Student: This binding site poses a mixed chemical problem. An exposed strand alternates acidic and greasy side chains, and beside it lies a helix offering an aromatic ring, a histidine and small nonpolar residues. A binder has to satisfy the charges without leaving the greasy parts uncovered. The target is the transcription regulator AsnC/Lrp ligand binding domain-containing protein from a Thorarchaeota archaeon, and the binder is a nanobody. Both are numbered sequentially along the chains shown.
Target sequence: MSMPIVFVGIKTHPGQSDAVRDALSSREEVRSICKLYAGQYDVVMVIEVPSLEKYHEFVACVLADHEGVIDFESFIAV
Starting nanobody: QVQLQESGGGLVQAGGSLRLSCAASGRTFRAYIMGWFRQAPGKEREFVAAISRGGSRTNYADSVKGRFTISRDNAKNTVYLQMNSLKPEDTAVYYCAAGLFSVYSRDYDYWGQGTQVTVSS

Computed backbone of the complex, before any changes:
């Protein structure tokens, strides 16, 4: 069974993109992560979670509370 | 889980303004994309507006763009819909909804009970 793969675009506070990328890169859920040079997002990552319930927990506990994160949006892959 | 309660509905003259509020309780409000939908009698529920978790992105239905503004206050766990230049066709029950993906998603997980907006000519 393949696990859900979710693309996440993150907008960070000015000067915080390195810190956010570094903090998130250590998470087991994160398959890849990089800074974006320009555009609406500062960091993009691909996460793999065992279920949508675990996706919700990751969002609520990791992304929503991160000081360096202004906003984020997610796109689930099928 | 999150519980949503809309308020601020009522009767207003065409051309008037009204502000709807939606209070959230339960799990962390700032984790959710917030949206407004509406349903007129005999019609299907339709999308009105959505706002991202941090408020940096919004999406509006074409029929309300330029007249309605969605906003949120994460400190008060509240989302708002400012409705200006109201028309009789805006008459509907307005629903607040919470979701987990993007402002372009139509799939929302939690819904309020609705508040009636009636626009008289």
């Amino acid at each position: 069974m393949s696990m859900p793969i979710v693309f996440v675009g993150i907008k960070t506070h000015p000067g915080q993109s390195d810190a956010v990328r570094d903090a998130l890169s250590s998470r087991e859920e994160v398959r890849s992560i990089c800074k974006l040079y320009a555009g609406q997002y500062d960091v993009v990552m691909v996460i793999e979670v065992p279920s949508l319930e675990k996706y919700h927990e990751f969002v609520a506990c990791v992304l929503a509370d991160h000081e360096g994160v202004i906003d984020f949006e997610s796109f689930i892959a099928v | 889980q999150v519980q949503l309660q809309e308020s601020g509905g009522g009767l207003v003259q065409a051309g008037g303004s009204l502000r709807l509020s939606c209070a959230a309780s339960g799990r962390t409000f700032r984790a959710y994309i917030m949206g407004w939908f509406r349903q007129a009698p005999g019609k299907e529920r339709e999308f009105v507006a959505a706002i991202s978790r941090g408020g940096s992105r919004t999406n509006y239905a074409d029929s309300v763009k330029g007249r309605f503004t969605i906003s949120r206050d994460n400190a008060k766990n509240t989302v708002y819909l400012q409705m200006n230049s109201l028309k009789p066709e805006d008459t509907a029950v307005y629903y607040c909804a919470a979701g987990l993906f993007s402002v372009y998603s139509r799939d929302y997980d939690y819904w309020g009970q609705g508040t009636q907006v009636t626009v008289s000519s």
Where do the two meet?

Tutor: On the target, the strand runs from Ile70 to Ile76, with Asp71 and Glu73 as its acids and Phe72 and Phe75 among its greasy residues. The helix contributes Tyr55, His56, Val59 and Ala60, and a loop adds Ala64 and Asp65. The nanobody reaches them with three loops: CDR1 near the helix and Asp65, CDR2 along Asp71 to Glu73, and CDR3 across Tyr55 and the strand's far end. Every structure and every outcome here comes from a prediction model's scoring of the interface; nothing was measured in a lab.

Student: Take the starting design as the reference. The first variant carries p.Arg30Ser in CDR1, p.Ser56Gly and p.Arg57Ser in CDR2, and p.Leu100Phe in CDR3. How does it fare?

Tutor: Predicted affinity falls sharply, so the reference stays. In the reference, Arg30 pairs with target Asp65 and Arg57 with target Glu73, while Ser56 hydrogen-bonds Asp71 and Leu100 packs on His56. The variant has no reliable modelled placement, so its new contacts can't be read. Losing two positive charges opposite acids is a likely factor, though the four substitutions can't be separated.

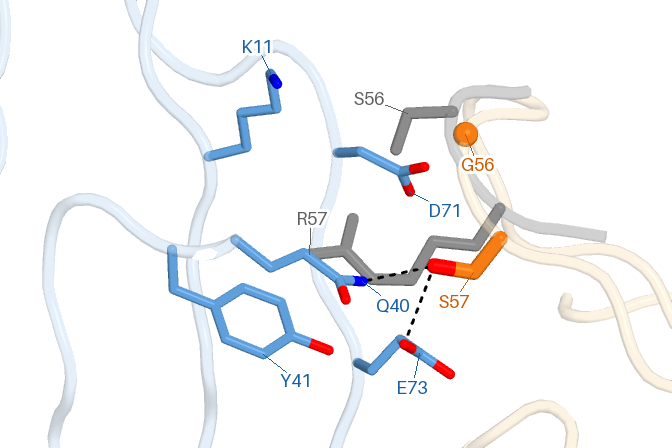
Close-up of p.Arg57Ser and p.Ser56Gly, old side chains gray and new ones orange, near target residues Gln40, Asp71 and Glu73 in blue. Throughout, dashed lines are the polar contacts of just the one model drawn; the discussion ignores those that don't recur across predictions.

Student: Next, two CDR2 substitutions on the same reference: p.Gly54Tyr and p.Arg57Asp. One adds a large ring, the other reverses a charge.

Tutor: This is a poorer predicted binder, and the reference is kept. Tyr54 keeps its backbone hydrogen bond to Asp71 and adds packing on target Ile70 and Asp71, plus a side-chain bond to the backbone of Ala64. Arg30 loses its own bond there. Asp57 swaps the salt bridge with Glu73 for one with target Lys11, but now sits near Glu73 with the same charge. That repulsion probably costs more than the tyrosine brings.

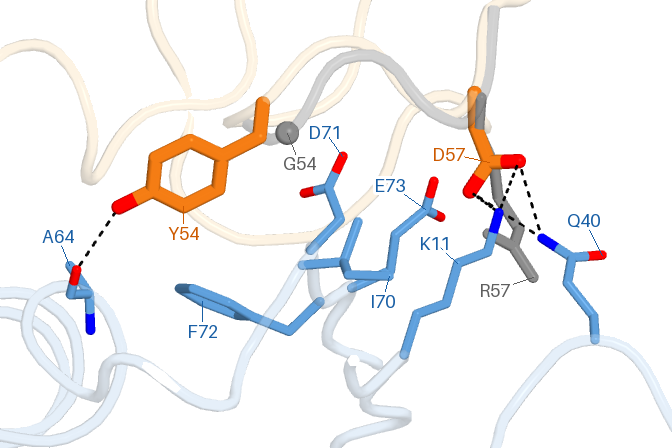
Close-up of p.Arg57Asp and p.Gly54Tyr, with target residues Lys11, Ala64, Asp71 and Glu73.

Student: What about p.Ser52Ala in CDR2 with p.Val103Ile in CDR3? Both look mild.

Tutor: The pair is predicted to destabilize the complex severely, and the reference is unchanged. Ser52 hydrogen-bonds target Asp71, and Val103 uses its backbone to bond Glu73. No trustworthy pose emerges for the variant. Alanine has no hydroxyl to offer Asp71, which may matter, but the isoleucine's share is unknown.

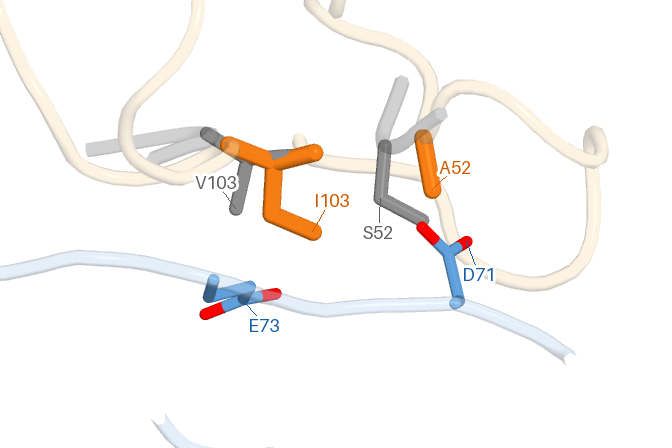
Close-up of p.Ser52Ala and p.Val103Ile, with target residues Asp71 and Glu73.

Student: Then p.Ser56Arg, which puts a positive charge near Asp71, together with p.Val103Pro?

Tutor: Predicted affinity drops by a large margin; the reference holds. Ser56 is a small residue that bonds Asp71 through both backbone and side chain and also packs against it. Val103 contributes its backbone bond to Glu73. The model can't place the variant dependably. Arginine's bulk may not fit where serine sat, despite its favorable charge, but proline could equally be responsible.

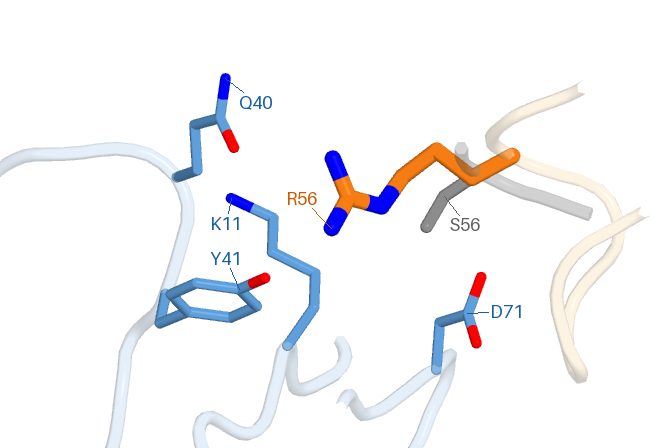
Close-up of p.Ser56Arg, with target residues Lys11, Gln40, Tyr41 and Asp71.

Student: The following variant has p.Arg27Phe at the start of CDR1 and three CDR3 substitutions: p.Leu100Val, p.Phe101Leu and p.Ser102Gly.

Tutor: It is a far poorer predicted binder, so the reference remains. Arg27 only grazes target Ala60, but the CDR3 trio does much more: Leu100 packs on His56, Phe101 covers Tyr55, Ser74 and Ile76, and Ser102 lies against Glu73 and Phe75. All three become smaller at once, which plausibly thins that cover. With the variant's pose unresolved, no one substitution can be blamed.

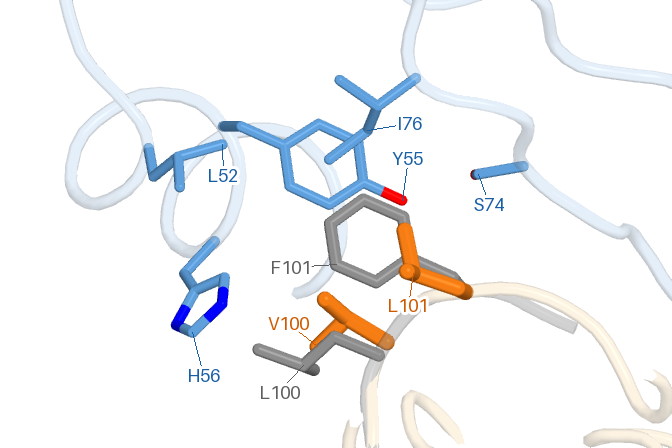
Close-up of p.Phe101Leu and p.Leu100Val, with target residues Tyr55, His56, Ser74 and Ile76.

Student: Consider p.Arg27Thr in CDR1 and p.Arg57Pro in CDR2, still on the starting design.

Tutor: The combination is predicted to destabilize the complex strongly, and it isn't carried forward. Arg27 has little contact to lose. Arg57 has plenty: a salt bridge with target Glu73, a hydrogen bond to Gln40 and packing on Tyr41. Proline can't replace that charge, a probable contributor, though the variant's own contacts remain too uncertain to read.

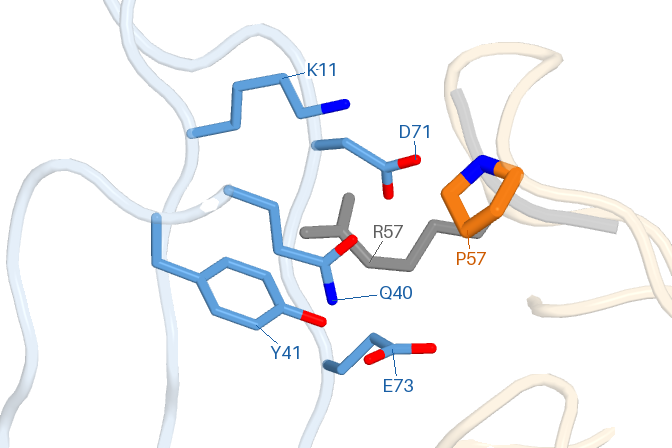
Close-up of p.Arg57Pro, with target residues Gln40, Tyr41, Asp71 and Glu73.

Student: Now p.Arg53Gln in CDR2 and p.Ser102Asn in CDR3. One removes a charge, the other enlarges a polar side chain.

Tutor: Predicted affinity rises, and this variant becomes the new reference. Arg53 had bonded Asp71 through its backbone and the backbone of Phe72 through its side chain; Gln53 keeps only the packing on Phe72. Asn102 gives up packing on Glu73 and Phe75 but its side chain bonds the backbone of Ser74. Nearby, Arg30 trades its salt bridge with Asp65 for a bond to the backbone of Val69. Asn102's polar contact may help, but these mixed changes don't fully explain the gain.

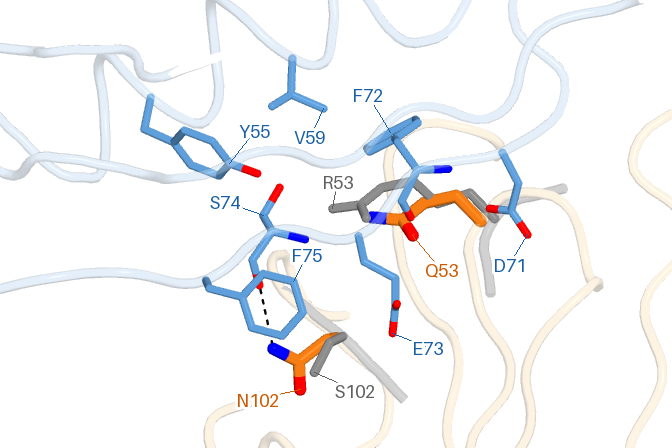
Close-up of p.Arg53Gln and p.Ser102Asn, with target residues Asp71, Phe72, Ser74 and Phe75.

Student: On that new reference, try p.Arg30Ser in CDR1 with p.Gly54Ser in CDR2.

Tutor: This is a much poorer predicted binder, and the reference stands. Arg30's side chain had bonded the backbones of target Ala64 and Val69; Ser30 makes no lasting contact, probably because it is too short. Ser54 keeps the backbone bond to Asp71 and adds a side-chain one. The whole pose shifts, though: Ala31 leaves Ala60 and Tyr32 leaves His56, while Leu100 picks up Val59.

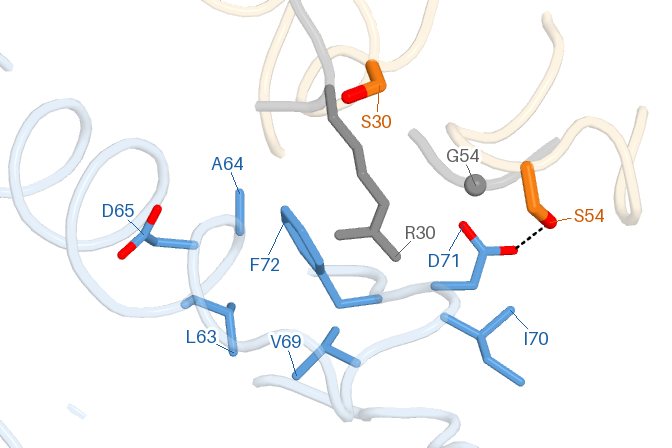
Close-up of p.Arg30Ser and p.Gly54Ser, with target residues Ala64, Asp65, Val69 and Asp71.

Student: A larger set: p.Arg30Leu, p.Ser52Lys, p.Ser56Lys and p.Phe101Trp. Two lysines would face Asp71.

Tutor: Predicted affinity falls heavily, leaving the reference in place. Ser52 and Ser56 both bond Asp71 in the reference, and Phe101 packs on Tyr55, Ser74 and Ile76. The variant's placement is too uncertain to show what replaces those contacts. Several larger side chains in a close-packed interface may be hard to accommodate, and the lysines' charge doesn't rescue the set.

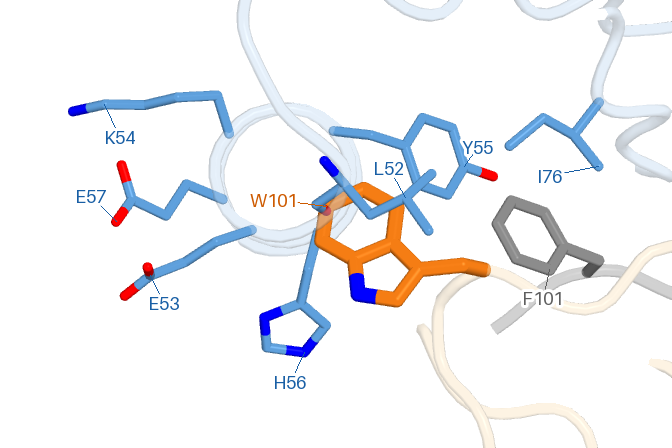
Close-up of p.Phe101Trp, laid onto the earlier design's pose, with target residues Leu52, Tyr55, His56 and Ile76.

Student: What of p.Tyr32Phe, p.Gln53Val, p.Arg57Lys and p.Asn102Ser, which returns position 102 to serine?

Tutor: The set is predicted to destabilize the complex, so it is dropped. Phe32 still packs on target His56 but, lacking a hydroxyl, loses the hydrogen bond. Lys57 holds the salt bridge with Glu73 yet gives up Tyr41. Val53 stays on Phe72 and gains a backbone bond to Asp71. Ser102 regains packing on Glu73 and Phe75 but loses the bond to Ser74. Which loss matters most is unresolved.

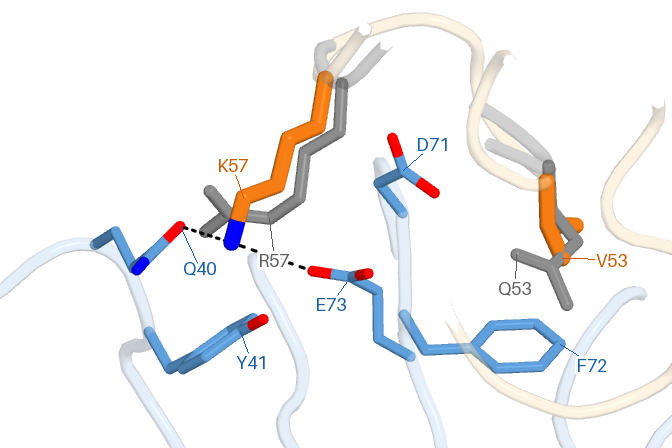
Close-up of p.Arg57Lys and p.Gln53Val, with target residues Gln40, Tyr41, Phe72 and Glu73.

Student: Here is a single substitution: p.Ala31Asn in CDR1, facing the helix.

Tutor: By itself it makes a far poorer predicted binder, and the reference is retained. Ala31 packs on target Ala60. Asn31 packs there too and also touches Val59, while CDR3 even gains contacts with Phe75 and Glu73. Setting a polar amide against nonpolar side chains may be unfavorable, but the contacts don't account for so large a drop.

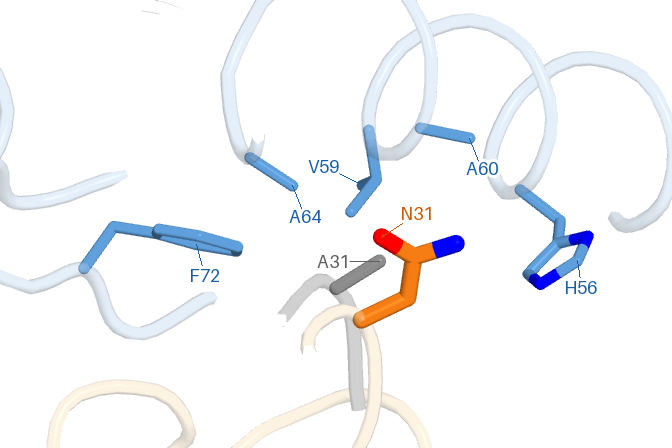
Close-up of p.Ala31Asn, with target residues His56, Val59 and Ala60.

Student: Next come p.Gly55Glu in CDR2 and p.Phe101Val in CDR3.

Tutor: Predicted affinity falls, and the reference doesn't change. Glu55 preserves the backbone bond to Asp71. Val101 preserves its backbone bond to Ser74 and its packing on Ile76, but no longer packs on Tyr55 or Ser74. Arg30 returns to its salt bridge with Asp65. Valine's smaller surface is a reasonable suspect, with the added acid near Asp71 not excluded.

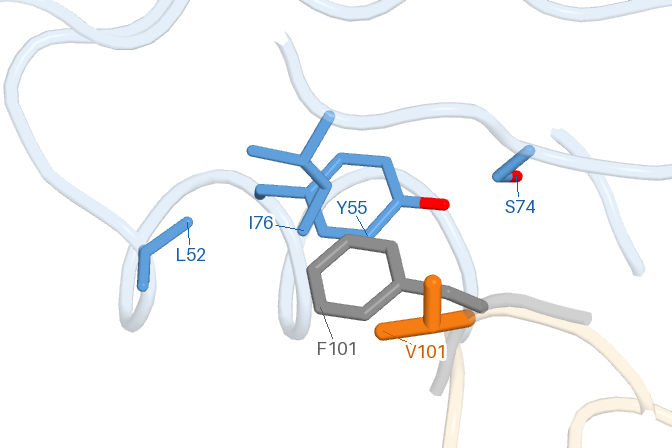
Close-up of p.Phe101Val, with target residues Tyr55, Ser74 and Ile76.

Student: And p.Ser56Thr alone, one extra methyl group in CDR2?

Tutor: It is a better predicted binder and becomes the reference. Thr56 repeats what Ser56 did: backbone and side-chain hydrogen bonds to target Asp71, plus packing against it. The listed contacts therefore don't explain the gain. Threonine keeps the hydroxyl, and its methyl may add a little cover.

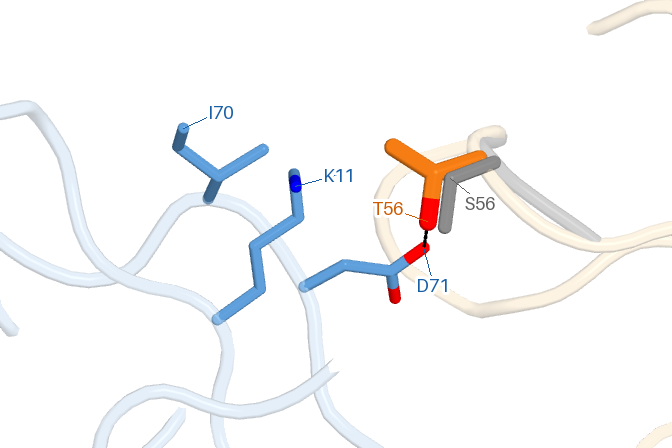
Close-up of p.Ser56Thr, with target residues Lys11, Ile70 and Asp71.

Student: With Thr56 in the reference, consider p.Ile33Val in CDR1 and p.Phe101Leu in CDR3.

Tutor: Predicted affinity is essentially unchanged, so the reference stays as it is. Position 33 has no steady contact with the target before or after. Leu101 keeps the backbone bond to Ser74 and the packing on Ser74 and Ile76, losing only Tyr55. Leucine is probably still large and nonpolar enough to cover most of this patch.

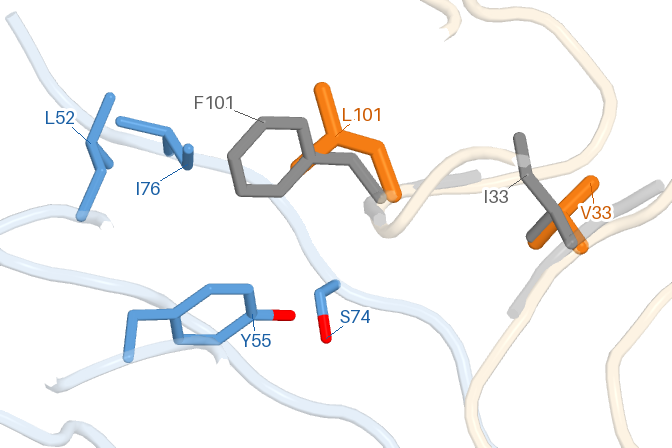
Close-up of p.Phe101Leu and p.Ile33Val, with target residues Tyr55, Ser74 and Ile76.

Student: How about p.Gln53Asn in CDR2 with p.Phe101Gln in CDR3?

Tutor: The pair gives a poorer predicted binder and is set aside. Asn53 retains the backbone bond to Asp71 and the packing on Phe72. Gln101 keeps its backbone bond to Ser74 but packs only on Ile76. New contacts to Ile70, Phe75 and Glu73 arise elsewhere without compensating. A polar side chain probably suits this greasy patch poorly, though Asn53 may share the blame.

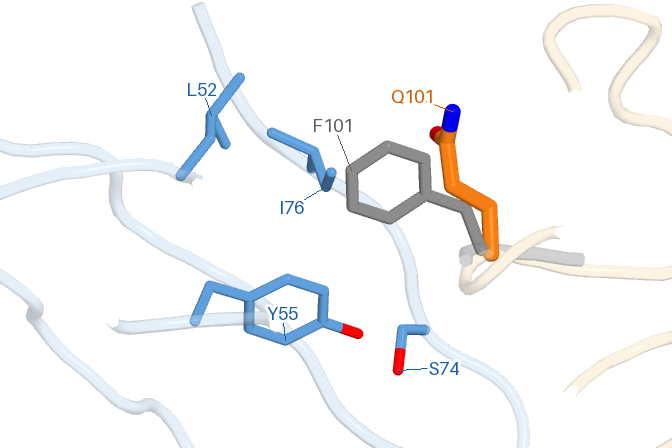
Close-up of p.Phe101Gln, with target residues Leu52, Tyr55, Ser74 and Ile76.

Student: Then p.Tyr32Leu in CDR1 with three in CDR3: p.Phe101Leu, p.Arg106Glu and p.Asp109Val.

Tutor: The set is predicted to stabilize the complex, and it becomes the reference. Leu32 still packs on target His56 but loses tyrosine's hydrogen bond, while Thr28 gains one to the same histidine. Leu101 keeps all of Phe101's contacts, consistent with a nonpolar side chain suiting this patch. Positions 106 and 109 have no steady contact before or after, so their part is unexplained, and the credit can't be divided.

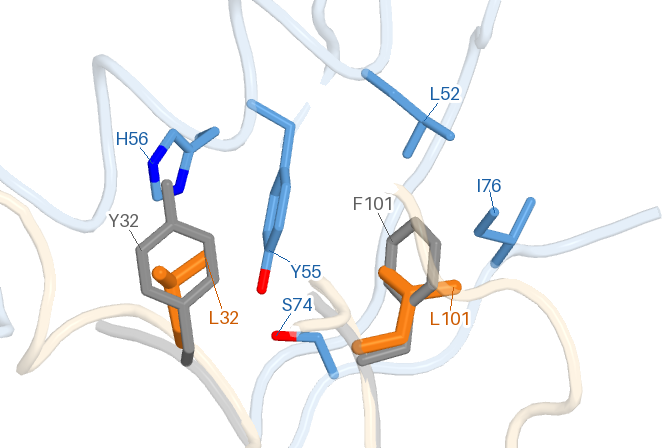
Close-up of p.Phe101Leu and p.Tyr32Leu, with target residues Tyr55, His56, Ser74 and Ile76.

Student: Which design is the overall best, and how does it compare with the start?

Tutor: It is this reference, carrying p.Tyr32Leu, p.Arg53Gln, p.Ser56Thr, p.Phe101Leu, p.Ser102Asn, p.Arg106Glu and p.Asp109Val. It is a far better predicted binder than the starting design, with a confidently modelled interface.
Final nanobody: QVQLQESGGGLVQAGGSLRLSCAASGRTFRALIMGWFRQAPGKEREFVAAISQGGTRTNYADSVKGRFTISRDNAKNTVYLQMNSLKPEDTAVYYCAAGLLNVYSEDYVYWGQGTQVTVSS

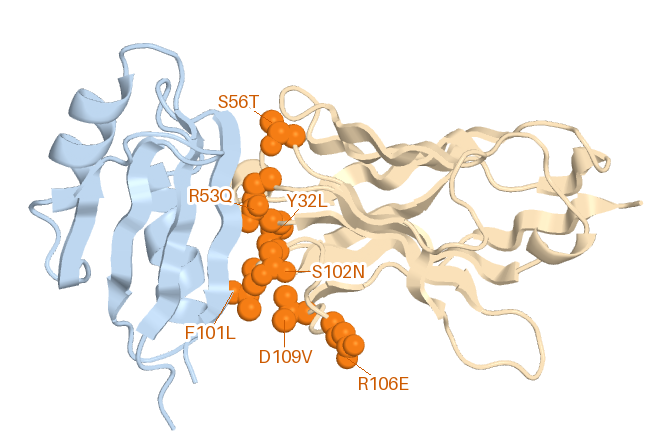
The whole final complex, target pale blue and nanobody pale orange, with the side chains that differ from the start as orange spheres.

Student: So what does this target want from a binder?

Tutor: The predictions favor positive charge opposite the acids: Arg30 near Asp65 and Arg57 against Glu73. Every variant that changed either did worse, always in combination; even lysine at 57 came in a losing set.

Around Asp71 they favor a compact CDR2. Ser52, Gly54 and Gly55 are best left alone, since every set that altered them lost. At 56, a small hydroxyl side chain fits, and threonine beats serine in a direct test; glycine, arginine and lysine appeared only in losing sets. Glutamine at 53 came in with a gain shared with Asn102.

CDR3 needs a nonpolar side chain at 101 over Tyr55 and Ile76. Leucine serves in the best design, though it also appeared in one failed set; valine, tryptophan and glutamine were all in losing ones. Asn102 reaches Ser74's backbone, and Leu100 covers His56.

Facing the helix, small, nonpolar Ala31 should stay: asparagine there is costly on its own. Leu32 appears acceptable over His56. Avoid acids beside Asp71 or Glu73, and avoid trading nonpolar cover for polar groups. Apart from positions 31 and 56, these lessons rest on combined substitutions and remain tentative.